Designing a minibinder against a MobA-like NTP transferase domain

The target is a MobA-like NTP transferase domain-containing protein from Bacteroidota.

Target sequence: MKLGVIILAAGAASRMGKAKMLLPIGNKTILGHIIQEVKALNPATICLVSGKYTAEIQAALDLSSVTLIPFANWQAGMAASIKFGMEALLEKEPAIGGILFVVSDQPFLERQMLFRMIDAFQQSGKGIVAAQYQDQFGTPVLFHPRYIHQIRTLEGDRGAKKLLEKLVDDLVLIDFPLGAFDIDTEEDYAQFQLLLKQQDAY

We start from a helical minibinder of 74 residues: SLSSRGNVTLNSKEREKVKATILTLFARLYELRGGRMSRGNRSAIAEFLNRFSDTALANLMFALDEEVKRLEAQ

A model of the two together, with the target as the first chain:
């Protein structure tokens, strides 16, 4: 399957007032980690949709393995970023077999979880595979290209969630409980760093 | 790291109690610093603790307990 990946990094800062995706984790940033995990899928292309923090992303990261897609209208919300990224991807890869959306701020994202999504997509024949955590589902989400038209109709700042709720019969959910973790405050980041430090001690 | 107690072995019941205590200590630490741990983050931390060895869990619990006691004494 020819896989295209869209990393959604156009969003606003956390309540910390910082570019959340550029916070350090070990020897990388959160976004740097996500790019590395996505790259392990050997996709046909990786599109990185940037917005508010485009200059900071360019200054902080080696982007040689991604196609940077600056989105001037990032304030229009998540649906606009999704559509802009998808159109840029399709221009580069018109015969795509799967479209994977990831966000730039899930620090626990791992390639093993993404491999499970791809396997479920291929084995089930279903048109959508989405991550599930707690009592909700969302990103990462993998679409069959038959949904390109429906994705073009997305509006607002809720991303694809409303669309997925209508398509449950063609949807597979993959457990990703760590995807619920959000770094929104300095306290969240401090606790995250402590968890990583204590795990690495052993 | 520092404050290591050496090797620790927990049965499954003890392991669940230690993980629950760690989550309580994290929540208390948030409160002592004027914040609140979200339900999403509590759930993700609980899942991440499943990756810890018995020794790492014990060391984390000890470190958190000491920090909570230190702040409560202020």
């Amino acid at each position: 399957m020819k896989l295209g990946v869209i990393i959604l990094a156009a969003g606003a800062a956390s309540r910390m007032g910082k570019a959340k995706m550029l916070l350090p984790i070990g020897n990388k940033t959160i976004l740097g980690h996500i790019i590395q995990e996505v790259k392990a899928l050997n996709p046909a292309t990786i599109c990185l949709v940037s917005g508010k923090y485009t200059a900071e992303i360019q200054a902080a990261l080696d982007l040689s393995s991604v196609t940077l897609i600056p989105f001037a209208n990032w304030q229009a919300g998540m649906a606009a970023s999704i559509k802009f990224g998808m159109e840029a991807l399709l221009e580069k890869e018109p015969a795509i077999g799967g479209i994977l959306f990831v966000v730039s701020d899930q620090p626990f994202l791992e390639r093993q979880m993404l491999f499970r999504m791809i396997d479920a997509f291929q084995q089930s024949g279903k048109g959508i595979v989405a991550a599930q955590y707690q009592d909700q589902f969302g990103t990462p989400v993998l679409f069959h290209p038959r949904y390109i038209h429906q994705i073009r109709t997305l509006e607002g700042d809720r991303g694809a969630k409303k669309l997925l709720e209508k398509l449950v019969d063609d949807l597979v959910l993959i457990d990703f409980p760590l995807g619920a973790f959000d770094i929104d405050t300095e306290e969240d980041y401090a606790q995250f760093q402590l968890l990583l430090k204590q795990q690495d001690a052993y | 790291s520092l404050s290591s107690r050496g090797n620790v072995t927990l049965n499954s019941k003890e392991r669940e109690k230690v993980k629950a205590t760690i989550l309580t200590l994290f929540a208390r630490l948030y409160e002592l610093r004027g914040g609140r741990m979200s339900r999403g983050n509590r759930s993700a931390i609980a899942e991440f603790l499943n990756r810890f060895s018995d020794t790492a869990l014990a060391n984390l619990m000890f470190a958190l307990d000491e920090e909570v006691k230190r702040l409560e004494a202020q």

The site lies mostly near the target's C-terminus. It offers a hydrophobic surface (Phe108, Pro177, Leu178, Phe181, Leu194, Leu195), glutamines (Gln191, Gln198, Gln199) and an acidic patch (Asp182, Asp184, Glu187, Asp188). The binder's second helix lies along the hydrophobic surface, flanked by its first and third. All structures and binding outcomes here are predictions, untested by experiment. Each design makes swaps in the binder and is compared with the running best, initially the starting sequence.

The first design has glutamine in place of Tyr30, phenylalanine in place of Leu49 and glutamate in place of Leu60. Binding-wise, it is predicted to be impaired. Gln30 keeps a hydrogen bond to the target's Asp188 but no longer reaches Gln191. Glu60 hydrogen-bonds to Gln198 but gives up Leu194, while Phe49 settles against Leu195. Elsewhere, the binder's Asn41 loses its bond to Asp188. The lost contacts may outweigh the gains, and the starting design stays.

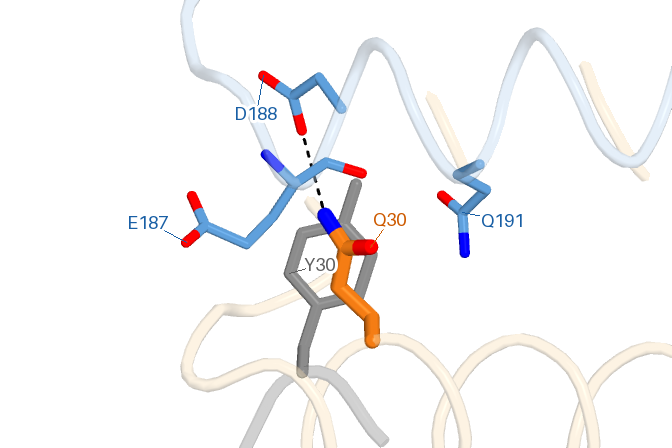
Glutamine in place of Tyr30 near Glu187, Asp188 and Gln191, with the old side chain gray, the new one orange and target residues blue. Here and below, any dashes link polar atoms that lie close in one sampled model; the text counts only contacts that most of the models share.

Next come valine in place of Ala44, tyrosine in place of Arg51 and glycine in place of Leu60. This variant's predicted grip is far looser, with no reliable placement on the target. Ala44, in the second helix, sits against the target's Leu178 and Phe181, where valine may not fit. Tyrosine cannot keep Arg51's salt bridge to Glu110, and glycine has no side chain to cover Leu194. Any of these could be responsible.

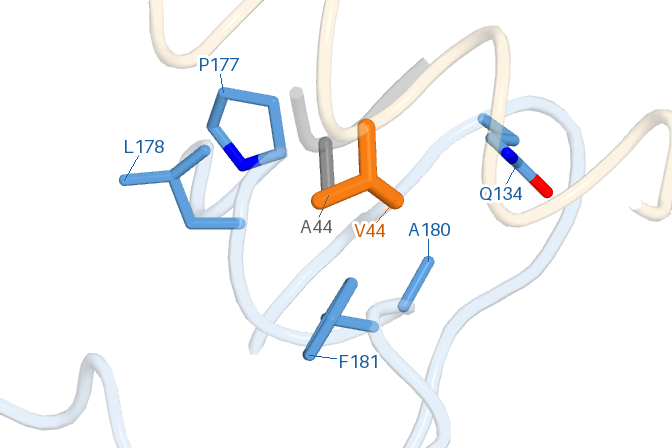
Valine in place of Ala44, with the target's Gln134, Pro177, Leu178, Ala180 and Phe181.

The binder is now altered by leucine in place of Tyr30, aspartate in place of Asn41 and threonine in place of Phe52. Its predicted grip is greatly loosened, and its position becomes uncertain. Asn41 hydrogen-bonds to the target's Asp188 and the backbone of Asp182, so aspartate plausibly brings charge repulsion. Leucine also lacks Tyr30's hydroxyl, and threonine is a small substitute for a ring resting on Leu195, Gln198 and Gln199.

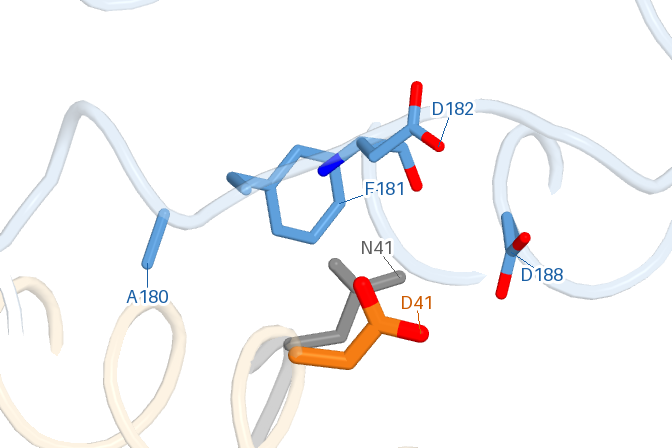
Aspartate in place of Asn41, overlaid on the earlier design's pose beside the target's Ala180, Phe181, Asp182 and Asp188.

Consider phenylalanine in place of Glu47 and tyrosine in place of Phe48, both in the second helix. Predicted binding is improved. Phe47 meets the target's Pro177 and Leu178 as glutamate did, but with a nonpolar ring. Tyr48 keeps its contacts with Phe108, Leu178, Leu195 and Gln199, and adds a hydrogen bond to Gln199. Either change could help, and both enter the running best.

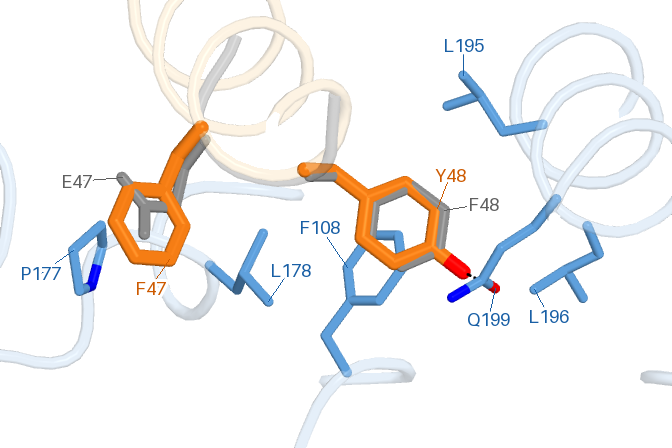
Tyrosine in place of Phe48 and phenylalanine in place of Glu47, with the target's Phe108, Pro177, Leu178, Leu195, Leu196 and Gln199.

The next design takes isoleucine in place of Phe26, lysine in place of Ser38 and histidine in place of Leu60. Its modelled grip is tighter than before. Loop residue 38 had no lasting partner, and now forms salt bridges with the target's Asp182 and Asp188. His60 adds Leu195 to its contacts with Leu194 and Gln198, while Ile26 keeps Gln191 but leaves Leu195. The binder's Arg33 also pairs with Glu187. Charge complementarity is a plausible contributor, and all three swaps are carried forward.

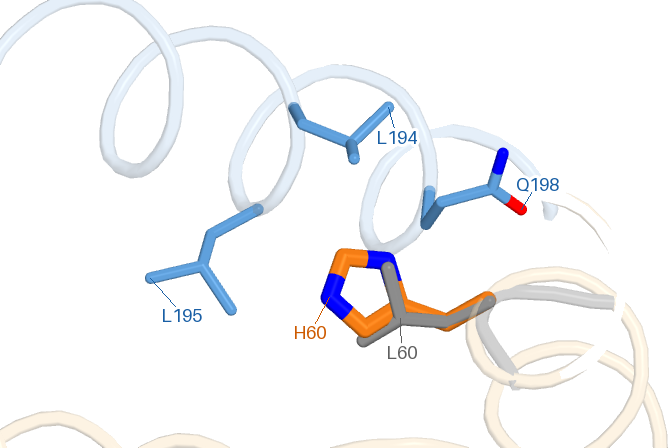
Histidine in place of Leu60, with the target's Leu194, Leu195 and Gln198.

We then alter the binder with lysine in place of Asn41, leucine in place of Ala44 and methionine in place of Tyr48. Its grip is predicted to loosen sharply, and no dependable complex emerges. Lysine's charge suits the acidic patch, but its long chain may not reproduce asparagine's hydrogen bonds. Leucine may crowd the target's Leu178 and Phe181, and methionine removes a well-connected ring. We cannot separate these effects.

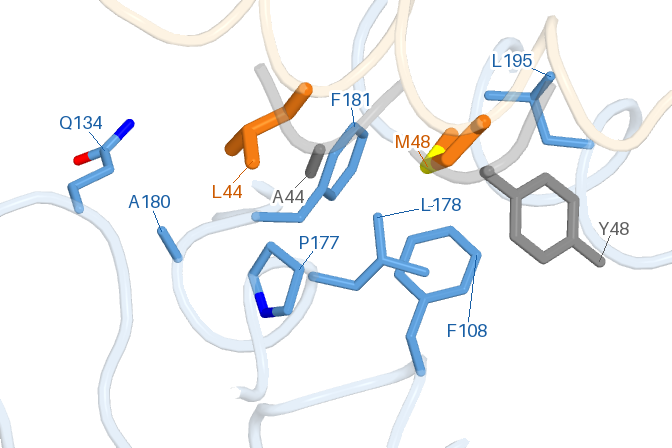
Methionine in place of Tyr48 and leucine in place of Ala44, with the target's Phe108, Leu178, Phe181, Leu195 and nearby residues.

Now take tyrosine in place of Leu64, in the third helix. Binding-wise, the variant is computed to be impaired. Tyr64 still meets the target's Leu194 and gains a hydrogen bond to Gln191, but the binder's His60 loses Leu194 and Arg33 loses its salt bridge to Glu187. The larger ring may shift the helices, costing more than the new bond is worth. Leucine stays.

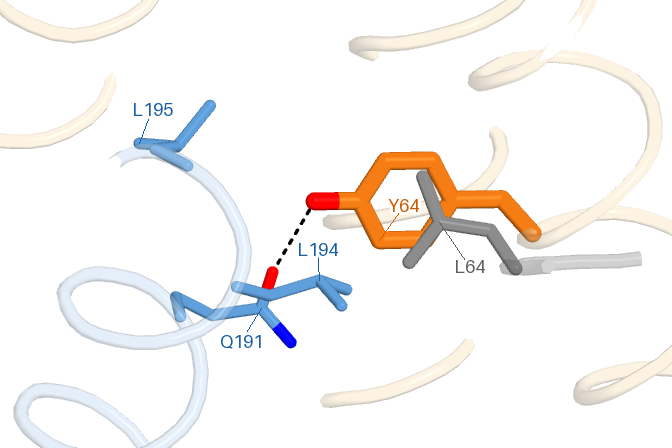
Tyrosine in place of Leu64, with the target's Gln191, Leu194 and Leu195.

Another design has leucine in place of Ala44 and histidine in place of Phe52. Its expected grip is much looser, without a trustworthy binding arrangement. Enlarging residue 44 again accompanies a large loss, which suggests little room against the target's Leu178 and Phe181. However, the more polar histidine could also weaken residue 52's contact with Leu195.

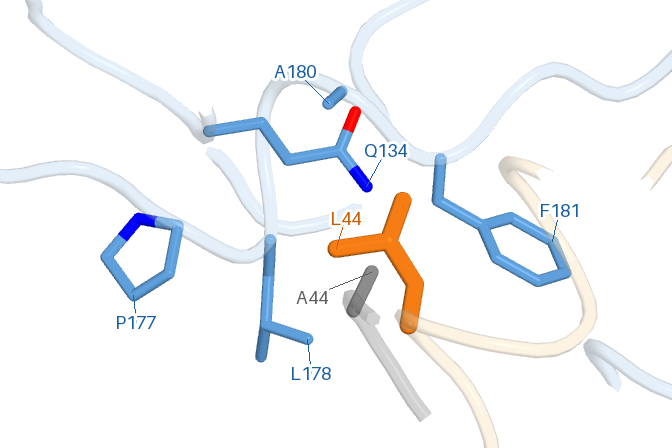
Leucine in place of Ala44, with the target's Gln134, Pro177, Leu178, Ala180 and Phe181.

The binder is next altered by lysine in place of Arg33, in the first helix. Its predicted grip is thereby tightened. Both side chains form a salt bridge with the target's Glu187, and the only other difference is that the binder's Leu64 leaves Leu194. The contacts do not explain this gain. Lys33 joins the running best.

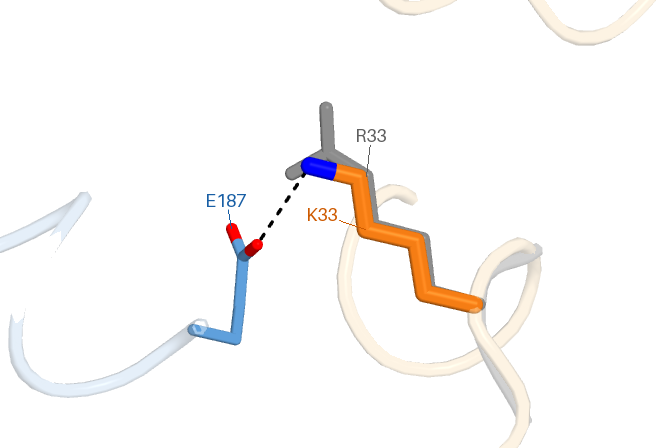
Lysine in place of Arg33, beside the target's Glu187.

With asparagine in place of Lys38 and threonine in place of Tyr48, predicted binding is severely impaired. Asn38 has no stable partner, so the salt bridge to the target's Asp182 disappears. Thr48 reaches only Leu195, abandoning Phe108, Leu178 and Gln199, and the binder's Arg51 separates from Glu110. Losing both charge pairing and hydrophobic coverage probably accounts for the drop.

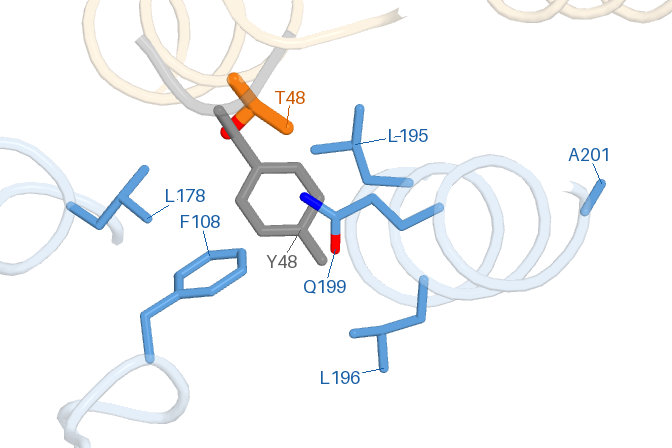
Threonine in place of Tyr48, with the target's Phe108, Leu178, Leu195, Leu196, Gln199 and Ala201.

Now we have serine in place of Lys33, threonine in place of Asn41 and methionine in place of Phe52. The modelled grip is about as tight as before. The salt bridges to the target's Glu187 and Glu110 go, Thr41 keeps Phe181 without asparagine's hydrogen bonds, and Met52 holds only Gln198. New contacts may compensate: the binder's Tyr30 leans on Asp188, Ala44 meets Ala180, and the Gly40 backbone bonds to Gln134. These swaps are not kept.

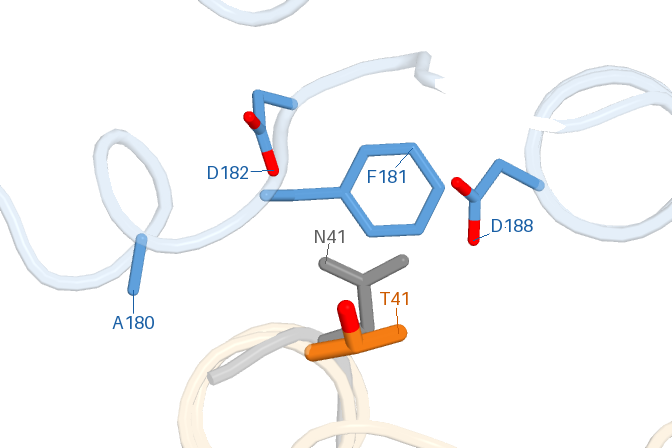
Threonine in place of Asn41, with the target's Ala180, Phe181, Asp182 and Asp188.

The binder is altered by arginine in place of Tyr30 and alanine in place of Leu49. Its computed grip is greatly loosened, with no credible docking position. Tyr30 lies against the target's Glu187 and Gln191 and bonds to Asp188, and a favorable charge may not replace that fit. Leu49 only grazes Leu195, but shrinking it could disturb the binder's own core.

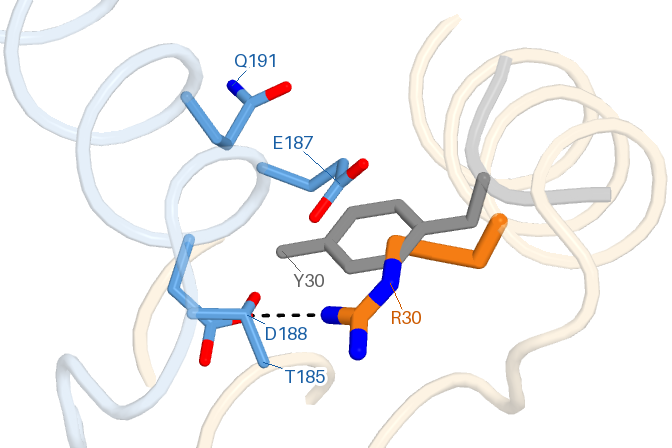
Arginine in place of Tyr30, with the target's Thr185, Glu187, Asp188 and Gln191.

Take isoleucine in place of Leu29, tyrosine in place of Phe52 and valine in place of Ala63. Binding-wise, this variant is predicted to be improved. Tyr52 stays against the target's Gln198 and Gln199 and hydrogen-bonds to the backbone of Leu195. Val63 reaches Leu194, as the binder's Leu64 does once more, and Tyr30 gains a bond to the Asp188 backbone. Ile29 remains marginal, like the leucine before it. The added bonds and fuller coverage of Leu194 may both help, and all three swaps are kept.

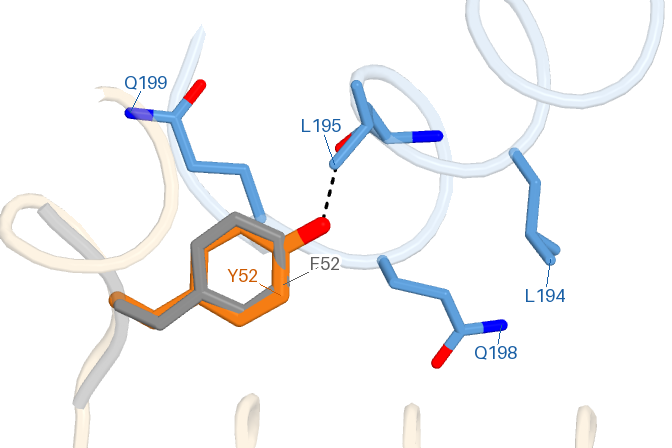
Tyrosine in place of Phe52, with the target's Leu194, Leu195, Gln198 and Gln199.

With aspartate in place of Phe47, the predicted grip is no tighter or looser to any clear degree. Asp47 touches the target's Pro177 but not Leu178, and the binder's Tyr48 loses its bond to Gln199. Neither the ring at 47 nor that bond therefore seems essential in this setting. The running best retains Phe47.

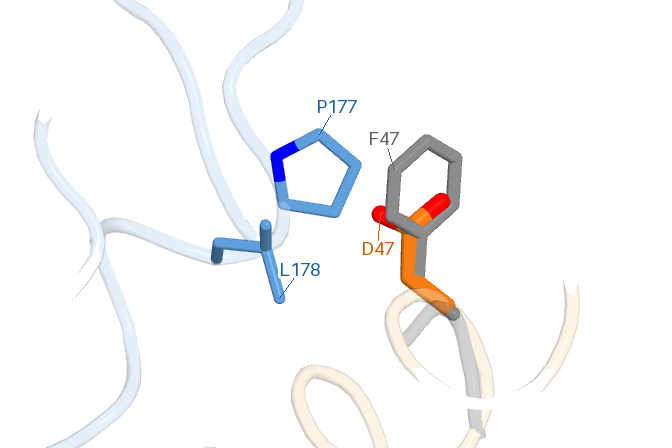
Aspartate in place of Phe47, with the target's Pro177 and Leu178.

The binder is then altered by histidine in place of Arg39, methionine in place of Ala44 and methionine in place of His60. Its predicted grip is drastically loosened, leaving its placement unresolved. Arg39 only brushes the target's Gln134 and Asp135, whereas His60 covers Leu194, Leu195 and Gln198. Crowding at 44 is again a reasonable suspicion, though unproven.

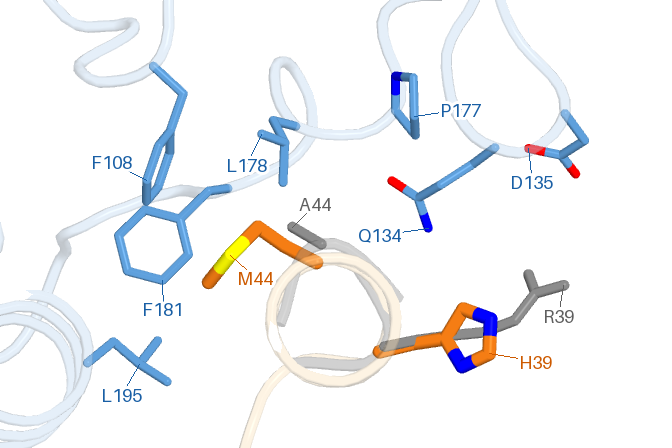
Methionine in place of Ala44 and histidine in place of Arg39, with the target's Phe108, Gln134, Asp135, Pro177, Leu178, Phe181 and Leu195.

The overall best is the design that introduced Ile29, Tyr52 and Val63, and it also carries Ile26, Lys33, Lys38, Phe47, Tyr48 and His60. Its interface is modelled confidently, and its predicted binding is far better than at the start.

Final sequence: SLSSRGNVTLNSKEREKVKATILTLIARIYELKGGRMKRGNRSAIAFYLNRYSDTALANHMFVLDEEVKRLEAQ

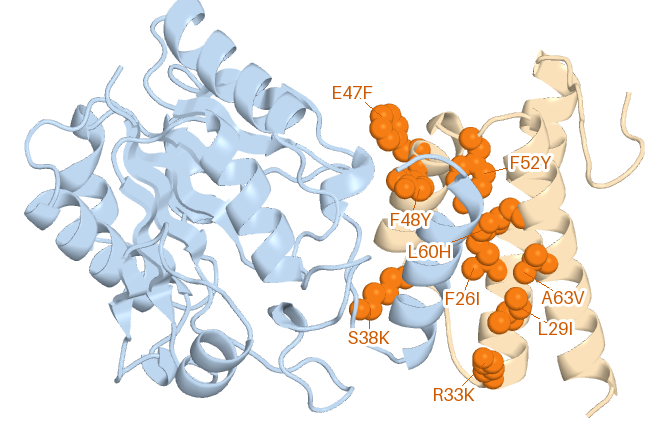
The final complex, with the target pale blue, the binder pale orange and side chains that differ from the start as orange spheres.

For this target, the predictions favor a closely fitted hydrophobic center. Binder position 44 appears to need a small side chain against the target's Leu178 and Phe181, with Ile45 alongside covering Phe181 and Leu195. Tyrosines at 48 and 52 supply broad contact and hydrogen bonds around Leu195 and Gln199, while His60, Val63 and Leu64 cover Leu194. Position 47 is more tolerant.

At the acidic patch, the predictions favor binder lysines at 33 and 38, with Tyr30 and a small neutral polar residue at 41, such as asparagine. Arg51 can pair with the target's Glu110. They argue against tyrosine at 64 and, less certainly because those swaps never came alone, against enlarging Ala44, putting either charge at 41, replacing Tyr30 or removing the ring at 48.